# Reading a Helical Face: Binder Design Against a DUF2203 Family Protein

One tyrosine stands out on this target surface. It sits on a helix among isoleucines, leucines and valines, offering a broad ring and a polar hydroxyl where most of its neighbors offer only grease. Around this patch lie charged residues of both signs, so a binder must satisfy oil and charge together.

The target is a DUF2203 family protein from Nitrospirales, and the sequence shown may be one domain of it. All structures and binding outcomes described here were computed by a structure prediction model; none was measured.

Target sequence: MEERRFFTIAEASSVIPVLEEHFEKIRKEQVVIVSDRDEIKKASSKADLGGGSTCGSRYIQALEQISHHIDQIHEDGVVVKDLETGLCDFPHMMDGRLVYLCWKLGEPDIRWWHETDAGFAGRQPLRNEQGEDR

The binder is a 70-residue minibinder, and the first working design was this one.

Starting binder sequence: SNEDEAEEKRLRRVFKKLLKFMLRIYESNGDGNSEKFRKVKKYQKEFDNGEVDDLEALLEKLAEILDIMM

The two are predicted to dock like this:
């Protein structure tokens, strides 16, 4: 019942600095991978990259670090939807139903939500998530 | 060599994790990125069937996966 983590807007907002730190580390490792990518492609055609190459070890470590940070984000209950843009969804209960609060790396706070089947393109501004009386 | 085998084992583990991660993203997004989904699914099938059977093949496929991911 309550075992799946659901975020209030405040809880999701409080996690943003942690997510930013994870993505910062992921981006640093992506730079390593990009800078070595052509060299790895050339080495693989020569079949000599894995034979104790320092480049190969650094490449493997970078990939392992990226995987680790993604796992850490997921352990917090946050869903990474797109690694390139840093798009994240937070499970949220709105009037008794599951929706996603939506945040993308670079956005200053939690301002958007969407239905579970809508995604980023269908996100809507947060107006009154507690269901104010009319 | 033993170092080569150890490195290959680490790469296979990471490759499998990244494929699984990417497939979960694409499946949760529905029909978005359908072409990328098919490509990643194809790579998973090739990996599972043993068609990525040496370090050179593994590194080549890993580079292709990273181009998709990034």
């Amino acid at each position: 019942m309550e075992e799946r983590r659901f975020f209030t807007i405040a809880e999701a907002s409080s996690v943003i600095p942690v997510l930013e730190e994870h993505f910062e580390k992921i981006r640093k490792e992506q730079v390593v991978i990009v800078s070595d990518r052509d060299e790895i492609k050339k080495a693989s055609s020569k079949a000599d990259l894995g034979g104790g190459s320092t480049c190969g070890s650094r490449y493997i470590q970078a990939l392992e670090q990226i995987s680790h940070h993604i796992d850490q984000i997921h352990e917090d209950g946050v869903v990474v939807k797109d690694l390139e843009t840093g798009l994240c969804d937070f499970p949220h209960m709105m009037d008794g139903r599951l929706v996603y609060l939506c945040w993308k790396l670079g956005e200053p706070d939690i301002r958007w939500w969407h239905e579970t089947d809508a995604g980023f393109a269908g996100r809507q501004p947060l107006r009154n998530e507690q269901g104010e009386d009319r | 060599s033993n170092e080569d085998e150890a490195e290959e084992k680490r790469l296979r583990r990471v490759f499998k994790k990244l494929l699984k991660f990417m497939l979960r993203i694409y499946e949760s997004n529905g029909d978005g990125n359908s072409e990328k989904f098919r490509k990643v699914k194809k790579y998973q099938k090739e990996f599972d069937n043993g068609e990525v059977d040496d370090l050179e093949a593994l590194l080549e496929k890993l580079a292709e996966i990273l181009d998709i991911m990034m």

The tyrosine is target Y59. In the starting model, binder helices 1 and 3 supplied nearly all the contacts. Helix 1 ran past target I60, E64, I70 and D71, while helix 3 covered Y59, L63, I33 and R37. Each candidate below was compared with the working design of its moment.

## 1. E7->I, R10->H and I25->V

All three swaps lay on binder helix 1. E7 touched target I60, R10 touched I60 and formed a salt bridge with target E64, and I25 rested against target K81.

The candidate was predicted to bind more weakly, so the working design stayed unchanged. I7 and V25 kept their old contacts, but H10 left I60 and held E64 by a hydrogen bond. Binder L62 and L66 also lost target Y59. Histidine is mostly neutral, so a weaker charge pairing may have contributed, though the three swaps cannot be separated.

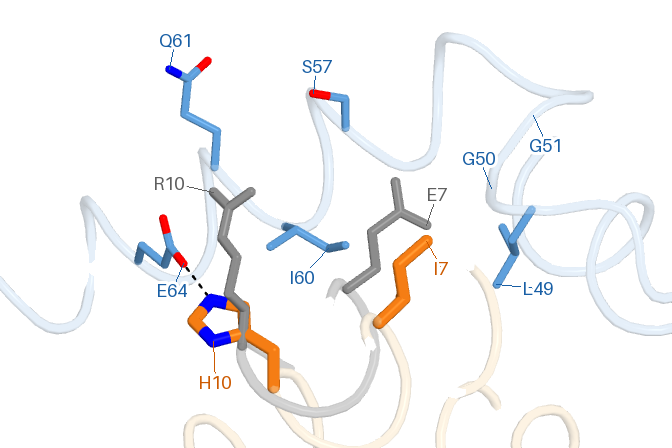
Binder swaps E7->I and R10->H near target I60 and E64, with the old side chains in gray, the new ones in orange and the target's residues in blue. In every panel, a dashed line is a polar contact in that particular model; the text goes by what most predictions agree on, which may be fewer bonds.

## 2. E56->K

E56 sat near the start of binder helix 3, where it touched target S44. This swap reversed its charge.

The calculation saw essentially no difference, and the working design was kept. K56 made no lasting contact with the target. The original touch on a small serine was probably worth little.

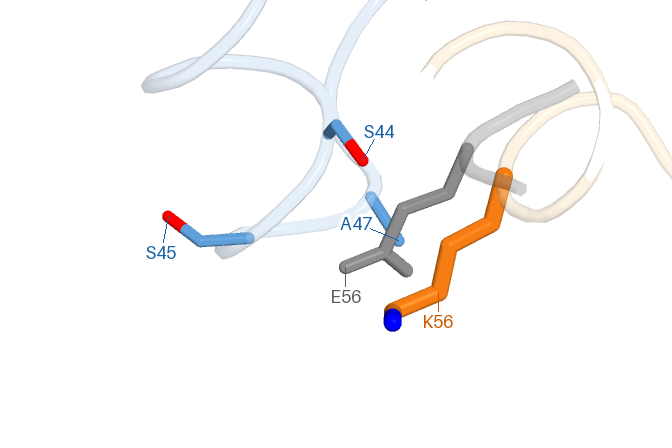
Binder swap E56->K near target S44 and A47.

## 3. L66->R

L66, on binder helix 3, lay against target I33, Y59 and L63, in the greasy part of the site. The swap put a long, charged side chain there.

This candidate was expected to be a much weaker binder, and it was not carried forward. The model gave no trustworthy placement for the complex, so new contacts cannot be read from it. A likely reason is that arginine's charge is poorly suited to oily surroundings.

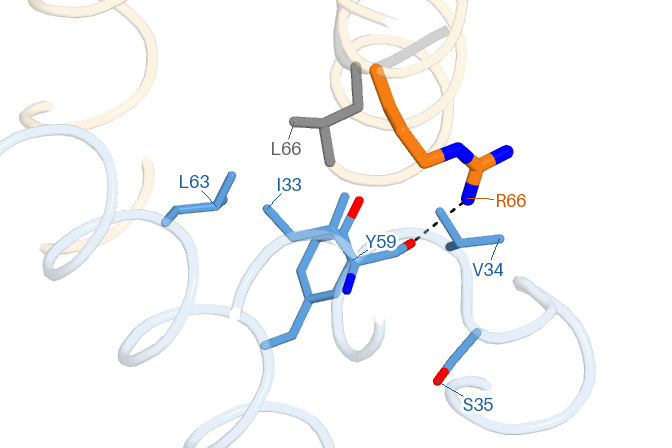
Binder swap L66->R near target I33, Y59 and L63.

## 4. I25->Y

I25, toward the end of binder helix 1, touched target K81. The swap replaced a compact aliphatic side chain with a larger, polar aromatic one.

It was disfavored by the calculation, and I25 remained in the working design. Y25 still met K81 and added target D82, while binder L62 lost its contact with Y59. The gain beside the swap and the loss on the other helix do not clearly explain the result.

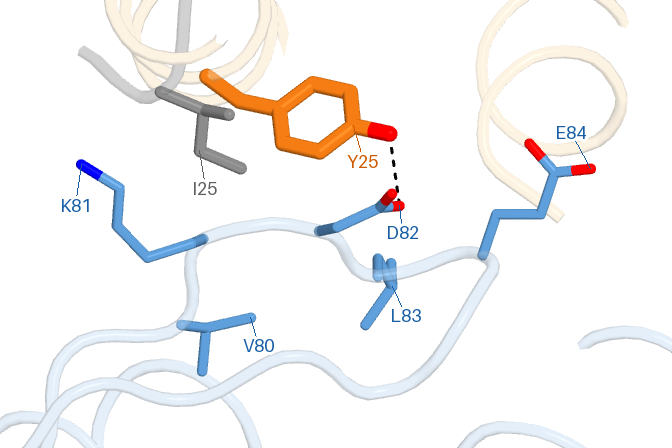
Binder swap I25->Y near target K81 and D82.

## 5. I25->F, L66->W and D67->Y

This candidate combined three swaps to aromatic residues. I25 touched target K81; L66 covered I33, Y59 and L63; and D67, also on helix 3, formed a salt bridge with target R37.

The trio was predicted to bind more weakly, leaving the working design as it was. F25 reached K81 and D82, and W66 met I33, L63, I66 and L83, but Y67 made only slight contact with R37. Binder L62 and A63 also lost their contacts with Y59 and K41. Tyrosine has no negative charge to pair with arginine, which may be part of the cause; the share of each swap is unknown.

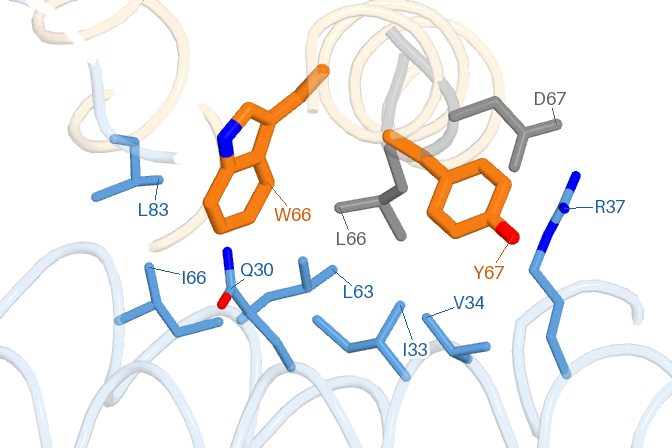
Binder swaps L66->W and D67->Y near target I33, R37, L63 and L83.

## 6. E56->Q

The working design still had E56 against target S44. Here the swap removed the charge but nearly kept the size.

No meaningful change in binding was predicted, and E56 was retained. Q56 touched target A47 instead of S44, and binder S28 gained a contact with K81. Losing the charge appeared to matter little, in keeping with the lysine candidate.

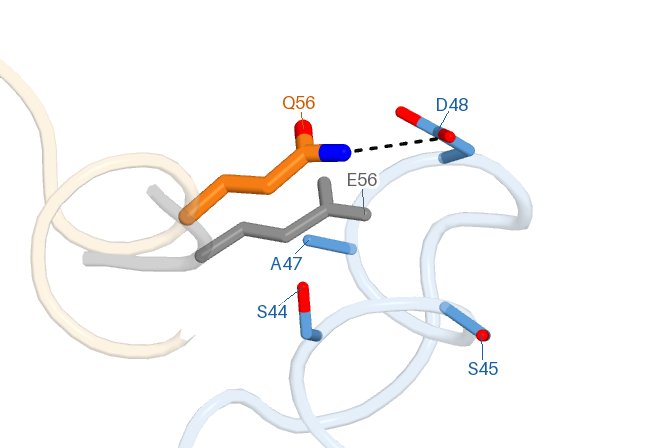
Binder swap E56->Q near target S44 and A47.

## 7. F21->Y, E56->D and L59->A

F21, on helix 1, spanned target I70, H74, V80 and L83. E56 touched S44, and L59, on helix 3, lay against I40 and S44. The swaps added a hydroxyl, shortened an acid and trimmed a leucine.

Together they were expected to leave binding about level, and none was adopted. The binder shifted on the target. Y21 met I70, D71 and H74, with a hydrogen bond to D71; D56 kept S44; and A59 touched Y59, its backbone forming a hydrogen bond there. Binder L18, L66 and M70 gained contacts, while L62, A63 and L66 lost others. These exchanges may have offset one another.

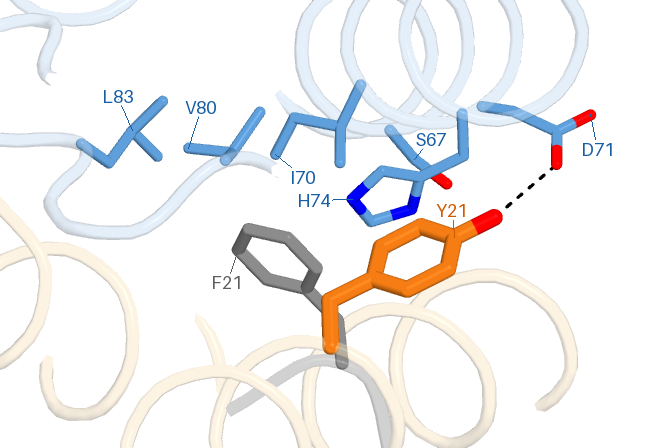
Binder swap F21->Y near target I70, D71, H74 and V80.

## 8. L62->E

L62, on binder helix 3, touched target Y59 and L63. The swap exchanged a greasy side chain for an acidic one.

The calculation rated the candidate about equal to the working design, which stayed in place. E62 still met both Y59 and L63, although binder A63 lost K41. That a charge was tolerated suggests this position is not deeply buried.

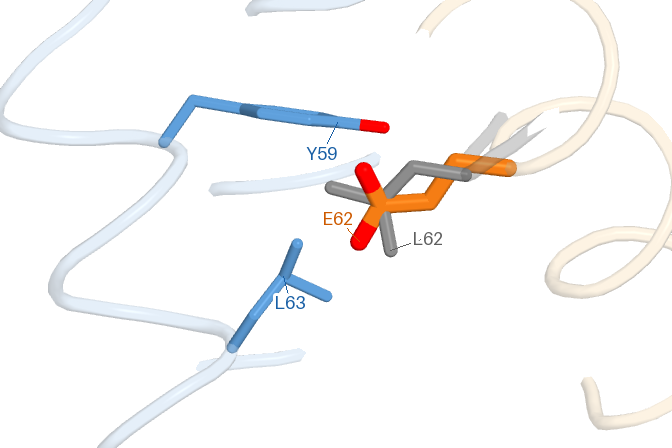
Binder swap L62->E near target Y59 and L63.

## 9. R10->S

R10 combined contact with target I60 and a salt bridge to target E64. Serine is far shorter and carries no charge.

The candidate was expected to be a weaker binder, so R10 was kept. S10 scarcely reached I60 and no longer paired with E64. Loss of both length and positive charge is the likely reason.

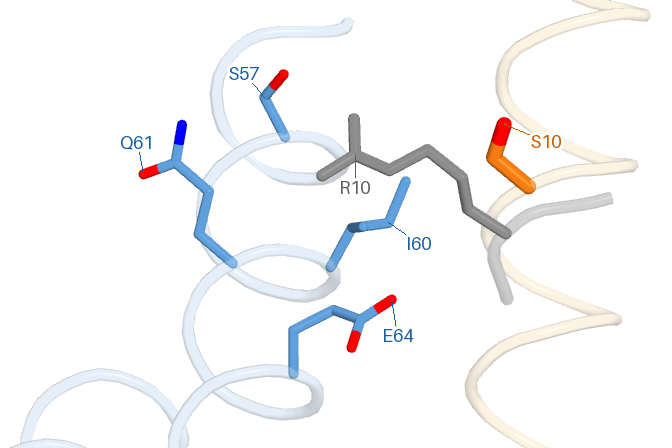
Binder swap R10->S near target I60 and E64.

## 10. M70->L

M70, the binder's last residue, touched target Q30 and V34. The swap kept the position greasy but changed a flexible side chain for a branched one.

Predicted binding was essentially unmoved, and the working design kept its methionine. L70 held Q30 but not V34, and binder L62 lost Y59. Similar size and greasiness probably made the exchange nearly neutral.

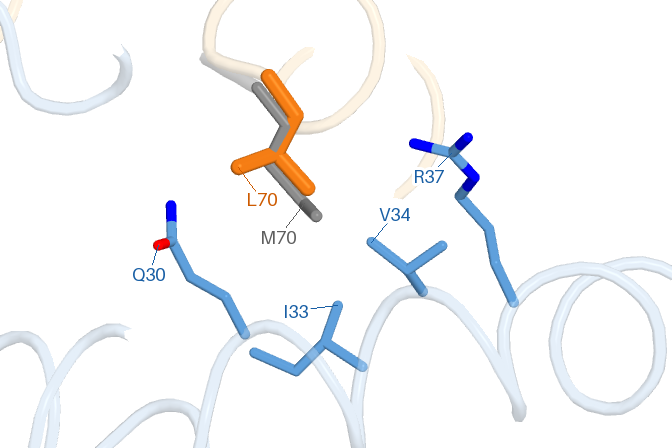
Binder swap M70->L near target Q30 and V34.

## 11. L66->V

L66 was still the working residue against target I33, Y59 and L63. This swap kept it aliphatic but made it smaller.

The candidate was strongly favored by the calculation, with a large predicted gain, and V66 entered the working design. Yet V66 touched only L63, and binder L62 lost Y59. The contacts do not explain the improvement. A smaller side chain may simply fit better here.

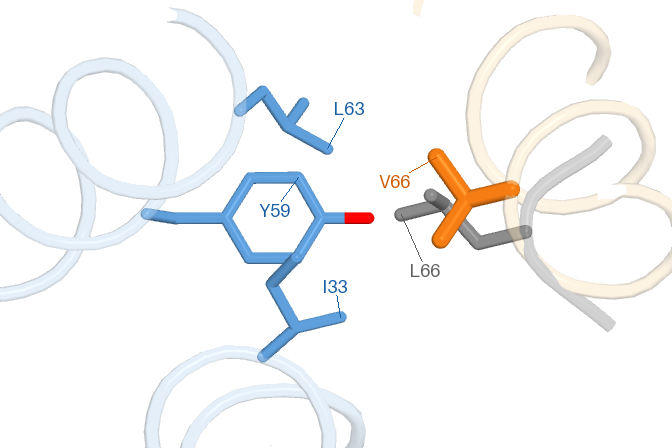
Binder swap L66->V near target I33, Y59 and L63.

## 12. R10->H

With V66 now in place, R10 still touched target I60 and formed its salt bridge with target E64. This time the histidine swap was made alone.

It was predicted to bind much more weakly, and the working design kept R10. H10 formed a hydrogen bond with E64 and lay against it, but lost I60. Binder L59 gained I40, while K17 lost a hydrogen bond to S67. As with serine, the missing full positive charge is a plausible cause.

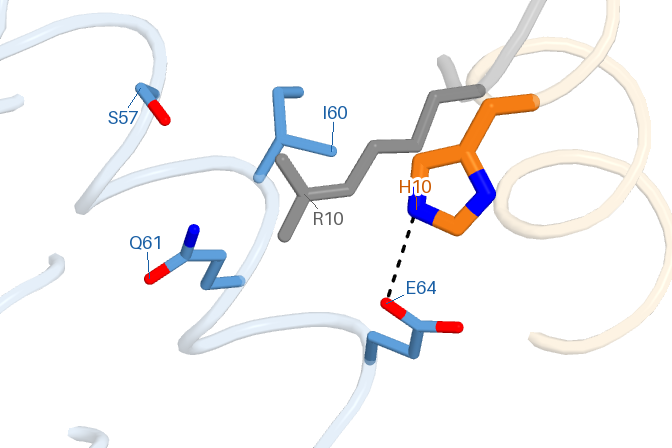
Binder swap R10->H near target I60 and E64.

## 13. M70->V

In the current working design, M70 touched target Q30 and I33. Valine is greasy too, but shorter.

The candidate was disfavored by the calculation, and M70 stayed. V70 made only marginal contact with Q30 and R37. Its short side chain probably reached too little of the target, whereas the longer leucine had been nearly neutral in the earlier background.

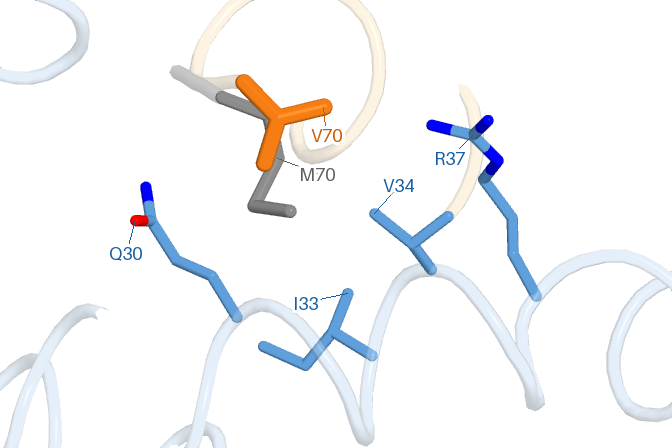
Binder swap M70->V near target Q30, I33 and R37.

## 14. E56->H

E56 now lay against target A47. The swap introduced a ring that can form hydrogen bonds.

No real difference in binding was predicted, and E56 remained. H56 kept A47, and its side chain formed a hydrogen bond to the backbone of S44; meanwhile, binder K17 lost its hydrogen bond to S67. The new contact may have been balanced by the lost one.

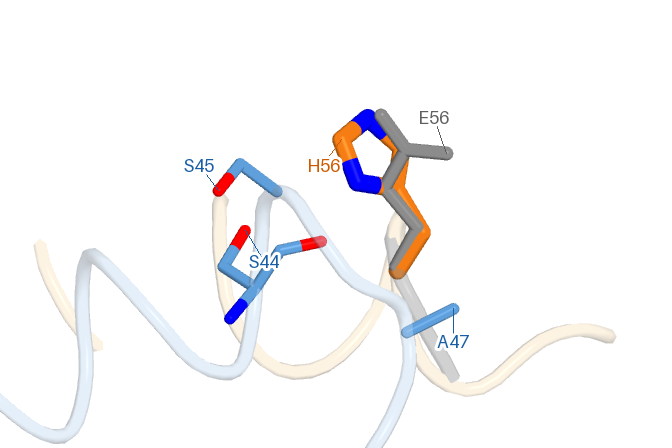
Binder swap E56->H near target S44 and A47.

## 15. F21->Y

F21 touched target I70 and H74 in the working design. Here the added hydroxyl was tested without companion swaps.

The two designs were expected to bind about equally well, and F21 was retained. Y21 met I70, H74 and V80, while binder K17 again lost its hydrogen bond to S67. Tyrosine keeps the aromatic ring, which may be why so little changed.

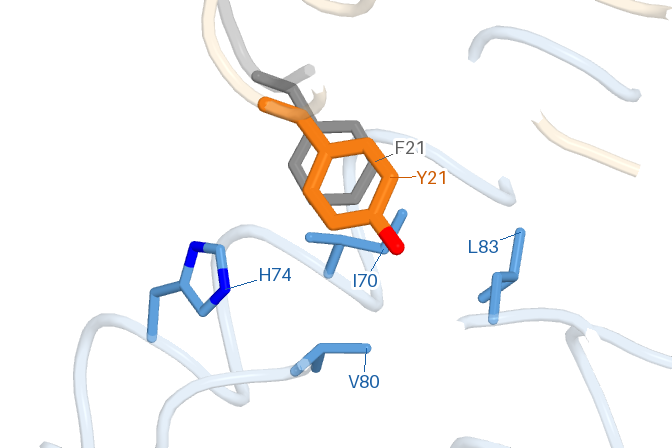
Binder swap F21->Y near target I70, H74 and V80.

## 16. D4->E, D54->S and E56->S

D4, near the start of helix 1, lay close to target D48, a like charge. D54, in a loop, had no lasting target contact, and E56 touched A47.

The combination was expected to be a weaker binder, and the working design did not change. E4 and S54 made no steady contacts. S56 kept A47 and gained a hydrogen bond from its side chain to the backbone of S44. These contacts do not explain the decline, and no single swap can be blamed.

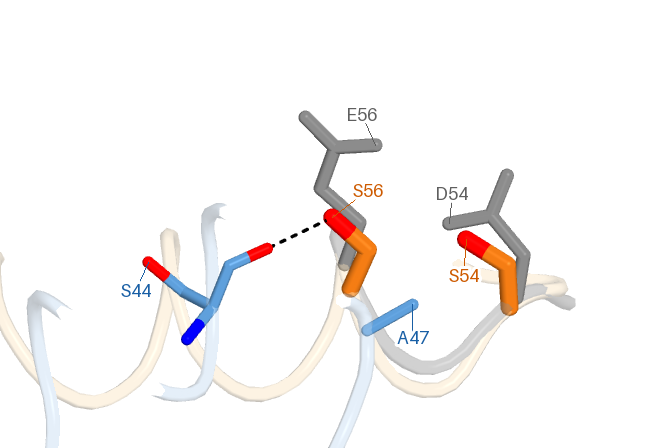
Binder swaps D54->S and E56->S near target S44 and A47.

## 17. F15->I

F15, on helix 1, had no steady contact with the target. The swap replaced its ring with a smaller aliphatic side chain.

It was predicted to bind more tightly, a plain gain, and I15 joined V66 in the working design. I15 did not touch the target either, but the binder shifted. F21 gained S67 and lost H74; I25 exchanged K81 for L83; and the S28 side chain formed a hydrogen bond to the backbone of V80. K17 lost its hydrogen bond to S67. The effect was probably indirect, through the binder's own packing.

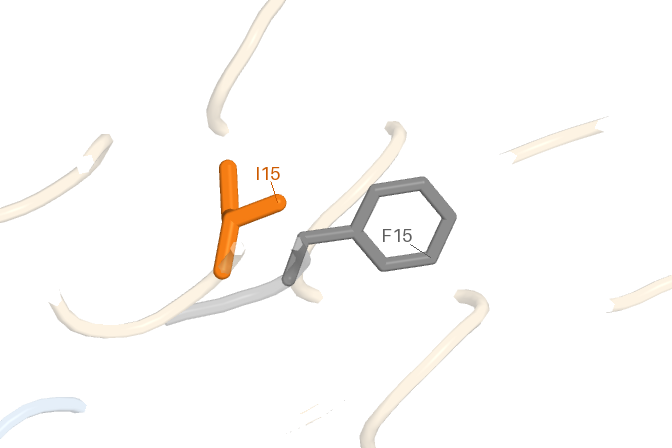
Binder swap F15->I, with no target residue close enough to be drawn.

## 18. F21->V, E60->N and D67->E

F21 now touched target I66, S67 and I70. On helix 3, E60 only grazed R37 and Y59, while D67 formed a salt bridge with R37. The swaps made the first smaller, the second neutral and the third longer.

The set was favored by the calculation, again by a plain margin, and all three swaps were carried forward. V21 met S67, I70, D71 and H74; N60 formed a hydrogen bond with Y59; and E67 kept the R37 salt bridge while adding I33. K17 gained contact with D71, but R13 lost its salt bridge with E64 and L59 lost I60. Keeping the acid opposite R37 fits the gain, though the swaps were not tested apart.

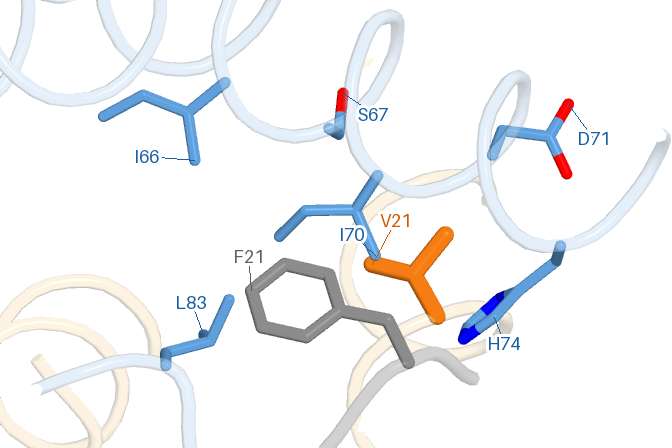
Binder swap F21->V near target S67, I70, D71 and H74.

## The final design

The last candidate became the overall best. It carried F15->I, F21->V, E60->N, L66->V and D67->E, and was predicted to bind far more tightly than the start, through a confidently modelled interface.

Final binder sequence: SNEDEAEEKRLRRVIKKLLKVMLRIYESNGDGNSEKFRKVKKYQKEFDNGEVDDLEALLNKLAEIVEIMM

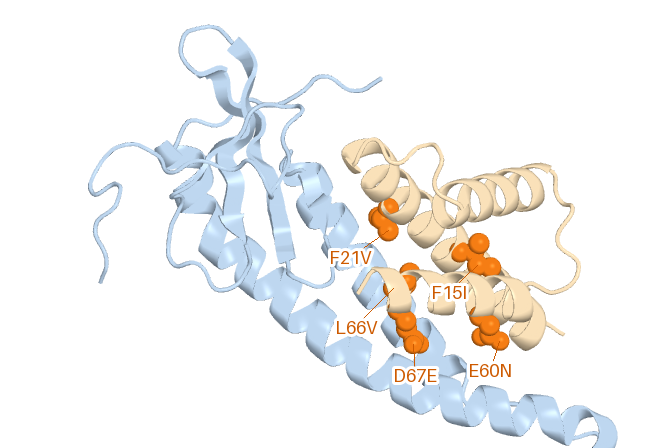
The whole final complex, with the target in pale blue, the binder in pale orange and the side chains that differ from the start as orange spheres.

## What this target wants from a binder

The predictions favor two helices that combine greasy contacts with well-placed charge. On helix 1, position 10 wants arginine, which pairs with target E64 and touches I60; serine and histidine were each disfavored alone. In the final model, K17 and K20 also pair with target D71, though neither was varied. Position 21 accepts phenylalanine or tyrosine, and valine appeared in a favored set. At position 25, isoleucine is the safest choice: tyrosine was disfavored alone, while valine and phenylalanine were seen only in weaker combinations.

On helix 3, position 66 favors a small aliphatic side chain. Valine was strongly preferred to leucine, arginine should be avoided, and tryptophan remains doubtful because it came with other swaps. Position 67 suits an acid facing target R37, a role that binder E64 shares in the final model. Asparagine at 60 can engage Y59, but its own value is unproven. Position 70 favors methionine or leucine over shorter valine.

Position 56 tolerated lysine, glutamine and histidine, so it offers little leverage. Position 15 teaches the opposite lesson: a residue that never touches the target can still alter predicted binding. More contacts did not always mean a better prediction, so fit deserves as much attention as reach.